# Nanobody design against a Nocardioides DksA/TraR C4-type zinc finger domain-containing protein

Target sequence: MRVSHQLDQQSPDHSTDHFADLLAEAEQTRRNQLAGLPPDTSLVSAAHRASVTRILNSILAAQARLNAGTYGLCDDCKHEIDNRSLRARPWTTLCDPCIRR

Starting nanobody, numbered sequentially: QVQLVESGGGLVQAGGSLRLSCAASGRTFSIYAMGWFRQAPGKEREFVAVVLVGTGSTDYAHSVKGRFTISRDNAKNTVYLQMNSLKPEDTAVYYCAVGEKRLGVITWRYWGQGTQVTVSS

Computed backbone of the complex, before any changes:
């Protein structure tokens, strides 16, 4: 039996690589933004840092769901998140109805 | 290309138990998740329970934790919902659903026709 046959059966899921790569890139971008922000000495700087931090936290939560195998389901209601929403904002973890609550 | 056959619904008194079954057939190799949802008259369909096929990991709606148990027979591609300590508010049509994973994303691709559960007080 060839070793390559066994490796083919254990190949990574290439569909997971796409969103994992998008989220990793988004994570790095947000961490770079935070590192480049001046100290919290103005209202504008503090608001920007808070906004970037909220997005970063959402990215980390989405990565956790990808790793757990639940990515694509709304965290609250477990209905699927609209595919257009996921493509536009891969870190989205709630469906539109649950966001609007 | 996955067909779902549900069974086990009926009328039961409060405090009683029912066991729902959902057998999947067809292209079952694509099944990533199996779950139960329910819809009461005048309400939106709500999540009840899910099991991930690969890991066996489960999750439940808060309203049913400790009373309902989802389980799966891997050999038969059948999912069960054991419902204990039933309450009148559990009255609903219960739907079986199959989730497929595409591009890392789970979607509820196939749905059963539903089975009625009625809990009388």

All structures and binding effects described here were predicted computationally, and none was measured in the laboratory.

## CDR3 and the neighbouring loops

Trial 1 changed glycine 104 to asparagine and tryptophan 108 to histidine in CDR3, and predicted affinity decreased. Gly104 had hydrogen-bonded through its backbone to target Ser15. Trp108 had rested against target Leu73 and His79 and hydrogen-bonded to Lys78 and Glu80. The variant could not be placed reliably, and either replacement could have been responsible.

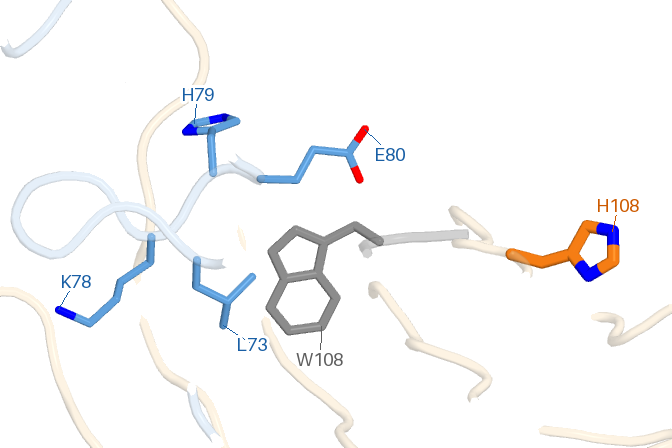
Tryptophan 108 (old side chain, gray) to histidine (new, orange), overlaid on the earlier pose beside target Leu73, Lys78, His79 and Glu80 (blue). In every panel, a dashed line is a polar contact in that particular model; the text counts only contacts that most of the models share.

Trial 2 replaced glycine 54 with arginine in CDR2 and leucine 103 with glycine in CDR3. Predicted affinity increased, and this became the working design. Leu103 had leaned on target Ser15, whereas glycine only grazed Ser15, Thr16 and Phe19. Position 54 had no steady contact before or after. Elsewhere, binder Phe47 gained packing against target Cys77 and binder Asp59 against Lys78, while binder Val105 traded target Leu86 for Gly72. The nanobody may have settled differently, but neither replacement could be credited alone.

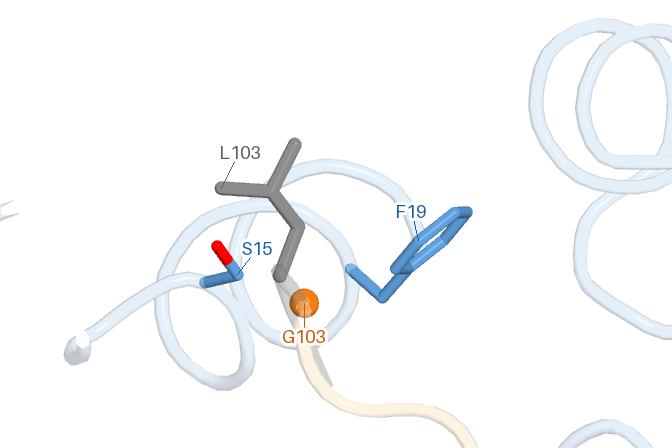
Leucine 103 to glycine, with target Ser15 and Phe19.

In trial 3, glycine 103 to alanine and threonine 107 to valine, both in CDR3, decreased predicted affinity sharply. Thr107 had sat against target Glu80, and valine put a methyl group in place of its hydroxyl, while alanine probably stiffened the loop near target Ser15. With no dependable pose, the cause stayed unclear.

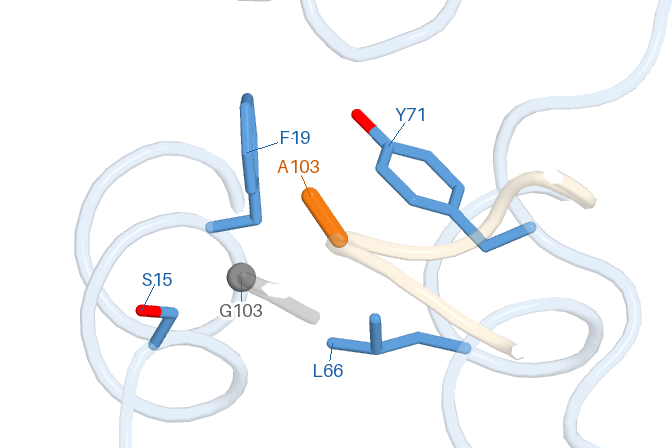
Glycine 103 to alanine, overlaid on the earlier pose with target Ser15, Phe19, Leu66 and Tyr71.

Trial 4 changed only isoleucine 106 to tryptophan in CDR3, and the decrease in predicted affinity was large. Ile106 had fitted against target Gly69, Thr70 and Leu73 while its backbone hydrogen-bonded to that of Tyr71. The new pose was uncertain, but the indole ring was probably too bulky for a site where the two backbones came so close.

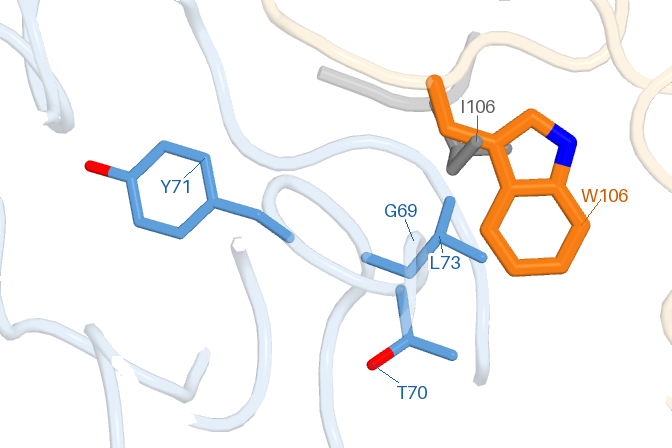
Isoleucine 106 to tryptophan, with target Gly69, Thr70, Tyr71 and Leu73.

Trial 5 combined tyrosine 32 to tryptophan in CDR1 with lysine 101 to leucine, valine 105 to aspartate and threonine 107 to serine in CDR3. Predicted affinity decreased steeply, and no reliable pose emerged. Tyr32 and Lys101 had only brushed target Gly69 and Leu66, respectively. Val105 had nestled against target Phe19, Tyr71 and Gly72, so a charge on that nonpolar patch was a plausible, though unisolated, cause.

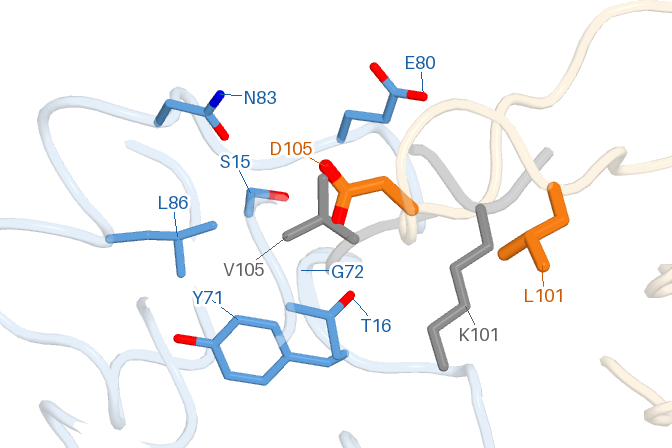
Valine 105 to aspartate and lysine 101 to leucine, with target residues including Ser15, Tyr71, Gly72 and Leu86.

Trial 6, tyrosine 32 to asparagine in CDR1, increased predicted affinity and was carried forward. The faint contact with target Gly69 disappeared, and asparagine made no steady one of its own. However, binder Arg54 gained a hydrogen bond to the backbone of target Asn67, and binder Val105 moved from target Gly72 back to Leu86. Removing the ring may have let the neighbouring loops seat better.

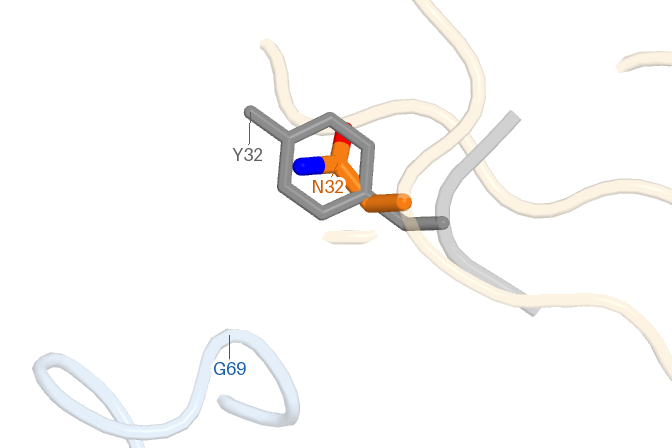
Tyrosine 32 to asparagine, with target Gly69.

Trial 7 changed aspartate 59 to leucine in CDR2, plus glycine 104 to glutamate, valine 105 to proline and isoleucine 106 to alanine in CDR3. A large decrease in predicted affinity followed, without a trustworthy pose. Leucine could not keep the salt bridge from Asp59 to target Lys78, and alanine offered less surface to target Thr70 and Leu73. Glutamate and proline may also have distorted the loop beside target Tyr71.

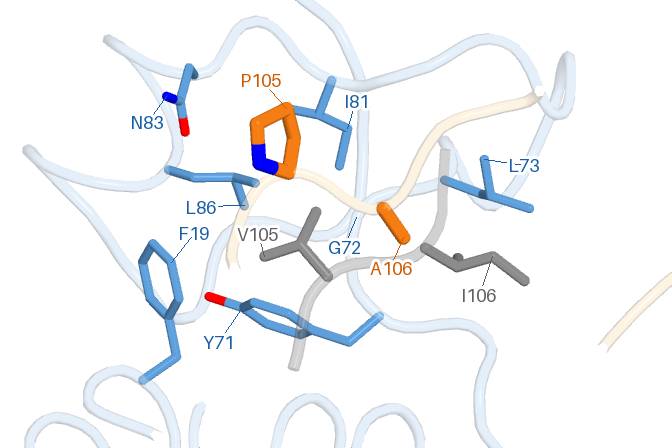
Isoleucine 106 to alanine and valine 105 to proline, overlaid on the earlier pose with target residues including Phe19, Tyr71, Leu73 and Leu86.

In trial 8, phenylalanine 29 to aspartate in CDR1 left predicted affinity about the same, and the working design was retained. Neither residue touched the target steadily, which probably explained why such different chemistry mattered so little.

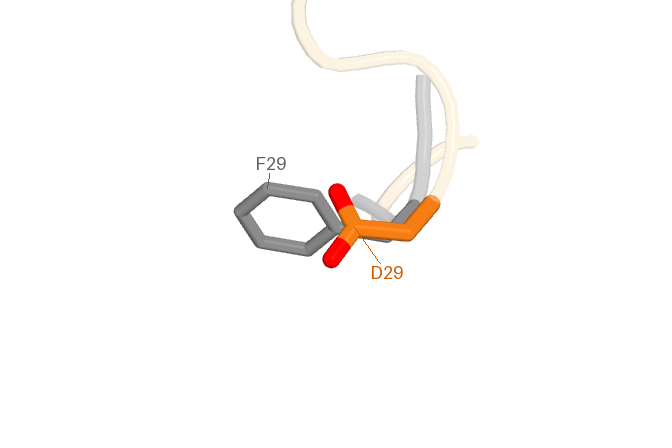
Phenylalanine 29 to aspartate, with no target residue close enough to draw.

## Around the target's Leu66 to Glu80 stretch

Trial 9 changed isoleucine 106 to valine and threonine 107 to alanine in CDR3. Predicted affinity increased, so both entered the working design. Valine kept the backbone bond to target Tyr71 and the packing on Leu73, and touched Gly69 in place of Thr70. Alanine still lay against target Glu80, so that contact did not require a hydroxyl. Binder Asn32 also gained a hydrogen bond to the backbone of target Gly69, perhaps because the smaller side chains allowed a closer fit.

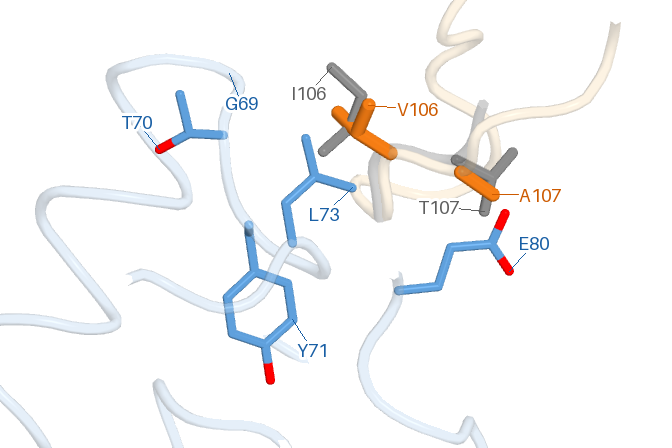
Isoleucine 106 to valine and threonine 107 to alanine, with target Gly69, Thr70, Tyr71, Leu73 and Glu80.

Trial 10 paired asparagine 32 to leucine in CDR1 with valine 106 to glutamate, alanine 107 to methionine and tryptophan 108 to phenylalanine in CDR3. Predicted affinity decreased greatly, leaving the binding mode unresolved. Leucine and phenylalanine lacked the side-chain donors that had apparently bonded to the backbones of target Gly69 and Lys78. Glutamate also brought charge to the position beside target Leu73, so several causes were possible.

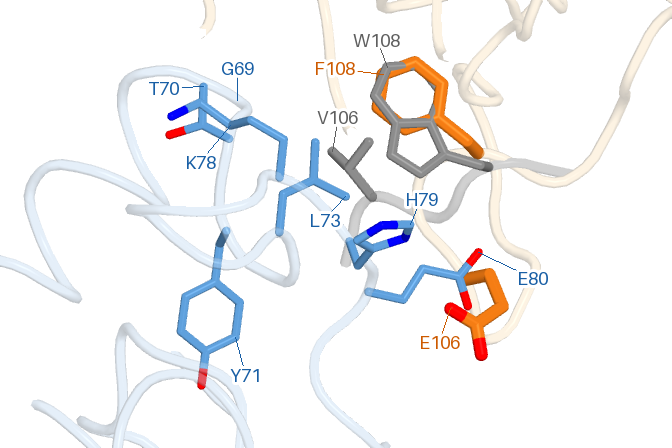
Valine 106 to glutamate and tryptophan 108 to phenylalanine, overlaid on the earlier pose with target residues including Tyr71, Leu73, Lys78 and Glu80.

Trial 11 changed alanine 33 to serine in CDR1, with glutamate 100 to leucine, lysine 101 to arginine and alanine 107 back to threonine in CDR3. Predicted affinity increased, and all four were kept in the working design. Lys101 had lacked a steady partner, whereas arginine hydrogen-bonded to the backbone of target Leu66, a job that suited its long reach and multiple donors. Positions 33 and 100 still had no stable contact, and position 107 stayed against target Glu80. The new bond was the most visible explanation, though it was not tested alone.

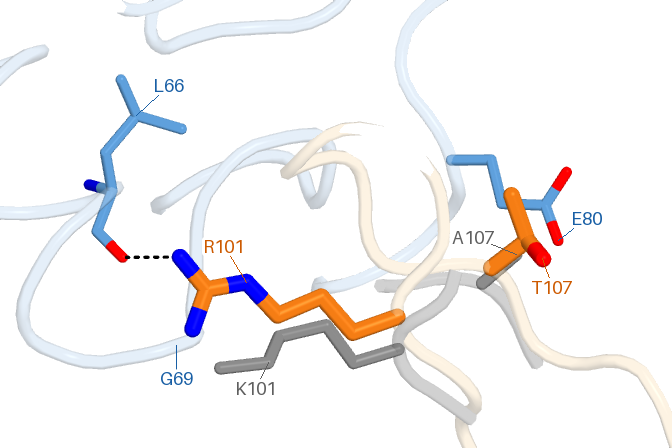
Lysine 101 to arginine and alanine 107 to threonine, with target Leu66, Gly69 and Glu80.

Trial 12 changed phenylalanine 29 to tyrosine in CDR1, aspartate 59 to leucine in CDR2, and valine 105 to glutamate and threonine 107 to valine in CDR3. Predicted affinity decreased heavily, and the pose became unreliable. Likely costs were losing the salt bridge to target Lys78 and introducing charge where Val105 had met target Phe19, Tyr71 and Leu86.

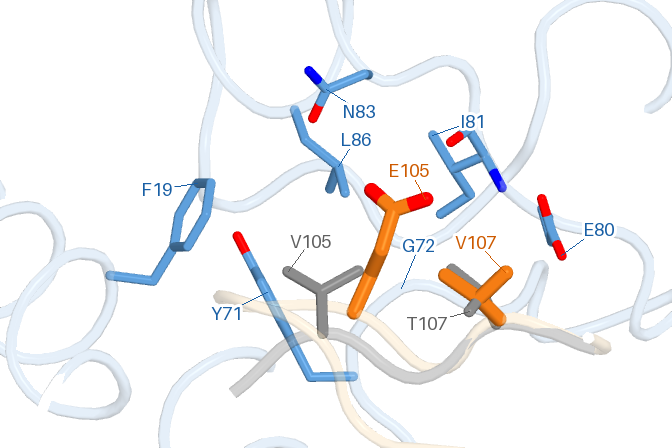
Valine 105 to glutamate and threonine 107 to valine, overlaid on the earlier pose with target residues including Phe19, Tyr71, Glu80 and Leu86.

In trial 13, tryptophan 108 to lysine in CDR3 caused a large decrease in predicted affinity by itself. Trp108 had covered target Leu73, bonded to the backbone of Lys78, and used its own backbone to bond to Glu80. No convincing pose remained. Lysine can donate hydrogen bonds too, so the site probably needed tryptophan's combination of a broad nonpolar face and a rigidly placed donor.

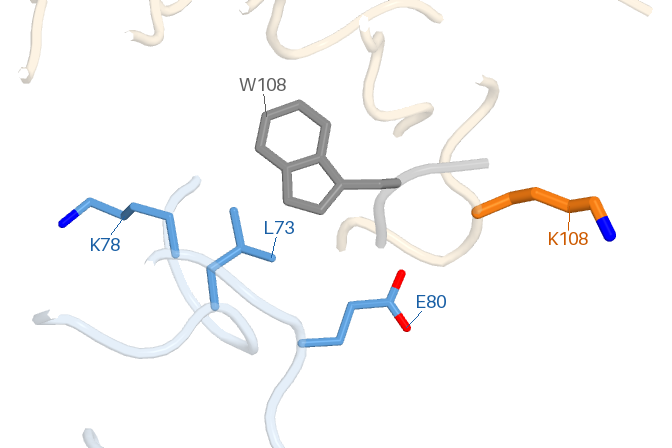
Tryptophan 108 to lysine, overlaid on the earlier pose with target Leu73, Lys78 and Glu80.

## The CDR loops and the rim of the interface

Trial 14 changed glycine 103 to leucine and threonine 107 to glutamine in CDR3. Predicted affinity was essentially unchanged, and neither was adopted. Leucine skimmed target Asp17 and Phe19, where glycine had skimmed Ser15, Thr16 and Phe19, and glutamine kept the contact with target Glu80. Both positions seemed to have some latitude, which cautioned against crediting Gly103 for the gain in trial 2.

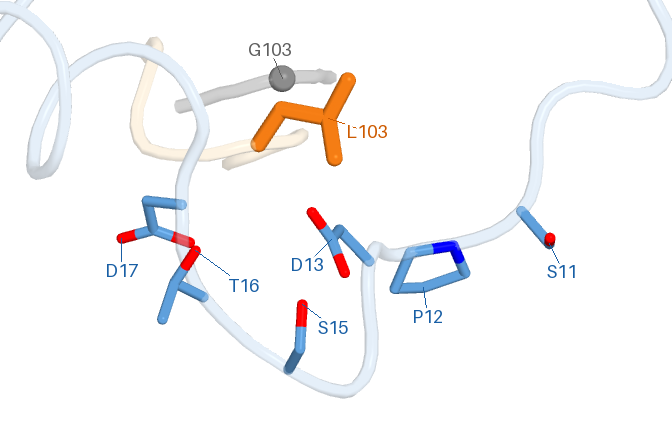
Glycine 103 to leucine, with target residues including Asp13, Ser15, Thr16 and Asp17.

With leucine 52 to glutamate in CDR2 and arginine 101 to glycine in CDR3, trial 15 decreased predicted affinity substantially. Leu52 had rested on target Thr70, a contact that a carboxylate might suit poorly, and glycine had no side chain to reach the backbone of target Leu66. The variant lacked a credible pose, and the two effects could not be separated.

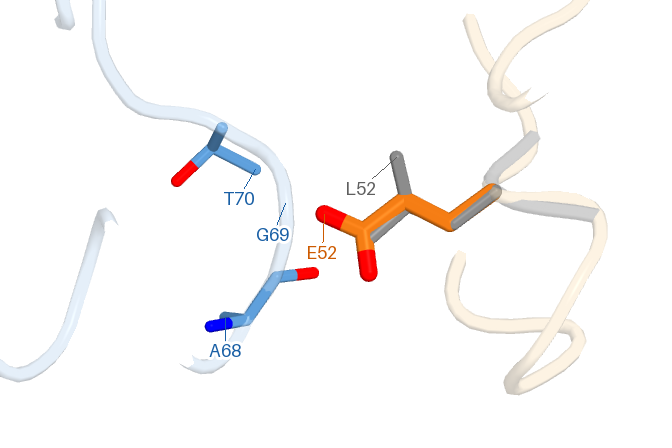
Leucine 52 to glutamate, overlaid on the earlier pose with target Ala68, Gly69 and Thr70.

Trial 16 changed arginine 27 to threonine and phenylalanine 29 to histidine in CDR1. Predicted affinity held about level, so the working design stayed. Neither position engaged the target steadily before or after, suggesting that this part of the loop lay outside the interface.

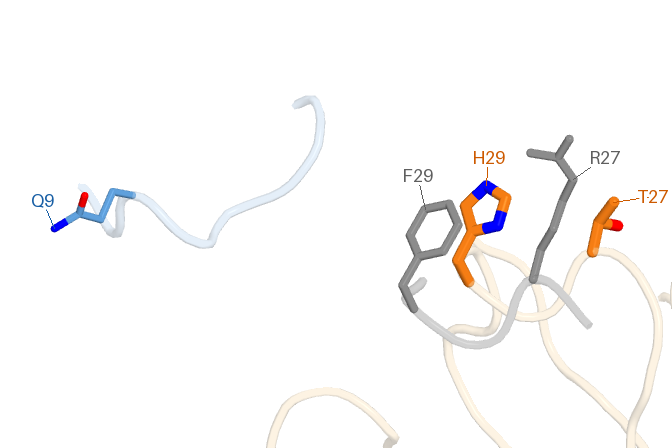
Phenylalanine 29 to histidine and arginine 27 to threonine, with target Gln9.

Trial 17 combined asparagine 32 to tyrosine in CDR1 with glycine 103 to tryptophan, valine 106 to histidine and tryptophan 108 to aspartate in CDR3. Predicted affinity decreased markedly, and no pose was well supported. The replacements removed the asparagine bonded to target Gly69 and the indole covering Leu73. Histidine may also have crowded the backbone pairing with target Tyr71.

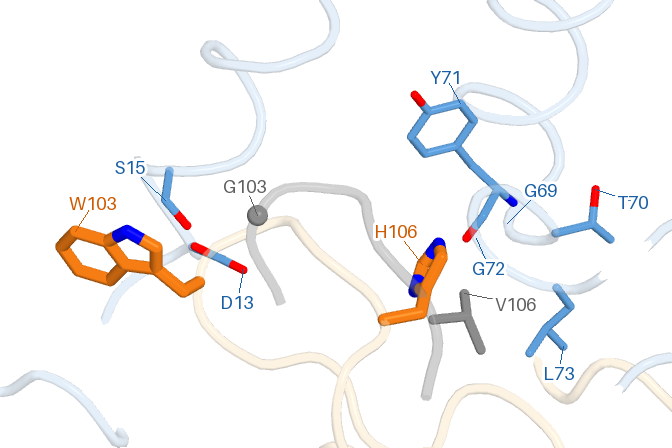
Valine 106 to histidine and glycine 103 to tryptophan, overlaid on the earlier pose with target residues including Ser15, Thr70, Tyr71 and Leu73.

In trial 18, arginine 101 to serine and tryptophan 108 to phenylalanine, both in CDR3, decreased predicted affinity by a wide margin. Serine was probably too short to reach the backbone of target Leu66. Phenylalanine remained aromatic but had no ring NH to offer target Lys78. The pose was again doubtful, and either loss might have sufficed.

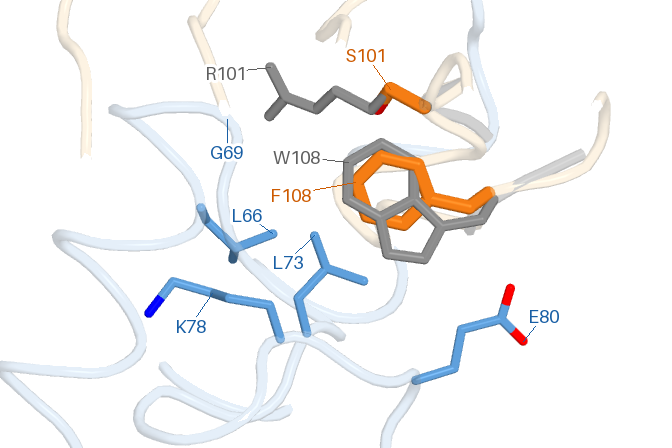
Tryptophan 108 to phenylalanine and arginine 101 to serine, overlaid on the earlier pose with target residues including Leu66, Leu73, Lys78 and Glu80.

Trial 19 changed arginine 54 to leucine in CDR2, with glycine 103 to tryptophan, valine 105 to leucine and valine 106 to leucine in CDR3. Predicted affinity decreased strongly. Trp103 settled against target Thr16, and Leu106 kept the bond to Tyr71 while adding contact with Gly69, which binder Arg101 now touched as well. However, Leu105 no longer reached target Leu86, and the hydrogen bonds from binder positions 54 and 32 to target Asn67 and Gly69 vanished. The added packing apparently did not repay those losses.

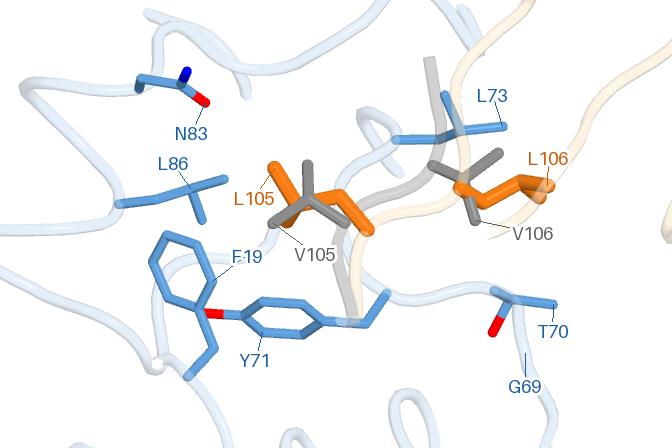
Valine 106 to leucine and valine 105 to leucine, with target residues including Phe19, Tyr71, Leu73 and Leu86.

## What this target wants from a binder

The best design overall came from trial 11, with a confidently modelled interface and a large increase in predicted affinity over the start. It carried the replacements Asn32, Ser33, Arg54, Leu100, Arg101, Gly103 and Val106.

Final sequence: QVQLVESGGGLVQAGGSLRLSCAASGRTFSINSMGWFRQAPGKEREFVAVVLVRTGSTDYAHSVKGRFTISRDNAKNTVYLQMNSLKPEDTAVYYCAVGLRRGGVVTWRYWGQGTQVTVSS

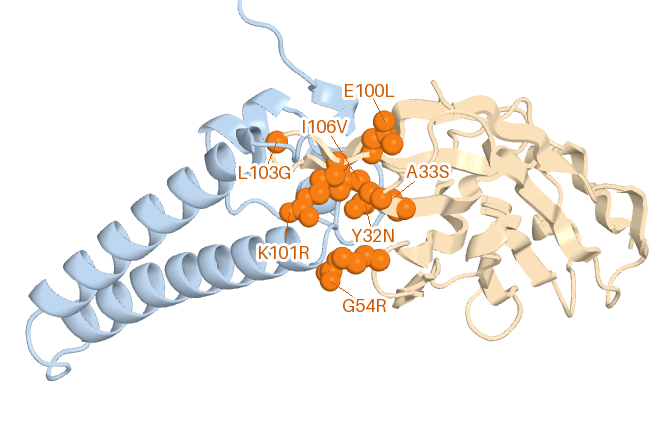
The final complex, with the target pale blue, the binder pale orange and the side chains that differ from the start as orange spheres.

The predictions favored a compact, nonpolar CDR3 core. Binder Val105 met target Phe19, Tyr71 and Leu86, while binder Val106 packed against Thr70 and Leu73 and paired backbones with Tyr71. Tryptophan at 108 combined packing on target Leu73 with hydrogen bonds to Lys78 and Glu80.

Around that core, they favored hydrogen-bond donors facing the target's backbone: binder Asn32 to Gly69, Arg54 to Asn67 and Arg101 to Leu66. Binder Leu52 covered target Thr70, and binder Asp59 supplied the salt bridge to Lys78. The framework helped too, with Phe37 and the backbone of Arg45 at target His79, and Phe47 against Cys77 and Lys78. Binder positions 27 and 29 looked permissive, while 103 accepted glycine or leucine and 107 accepted threonine, alanine or glutamine in the combinations tried.

The clearest things to avoid were tryptophan at 106 and lysine at 108, each of which sharply decreased predicted affinity alone. The predictions also disfavored charge at 105 or 106, other substitutes for Trp108, and removal of Asp59, Leu52 or the surrounding donors, although that evidence came from combined replacements.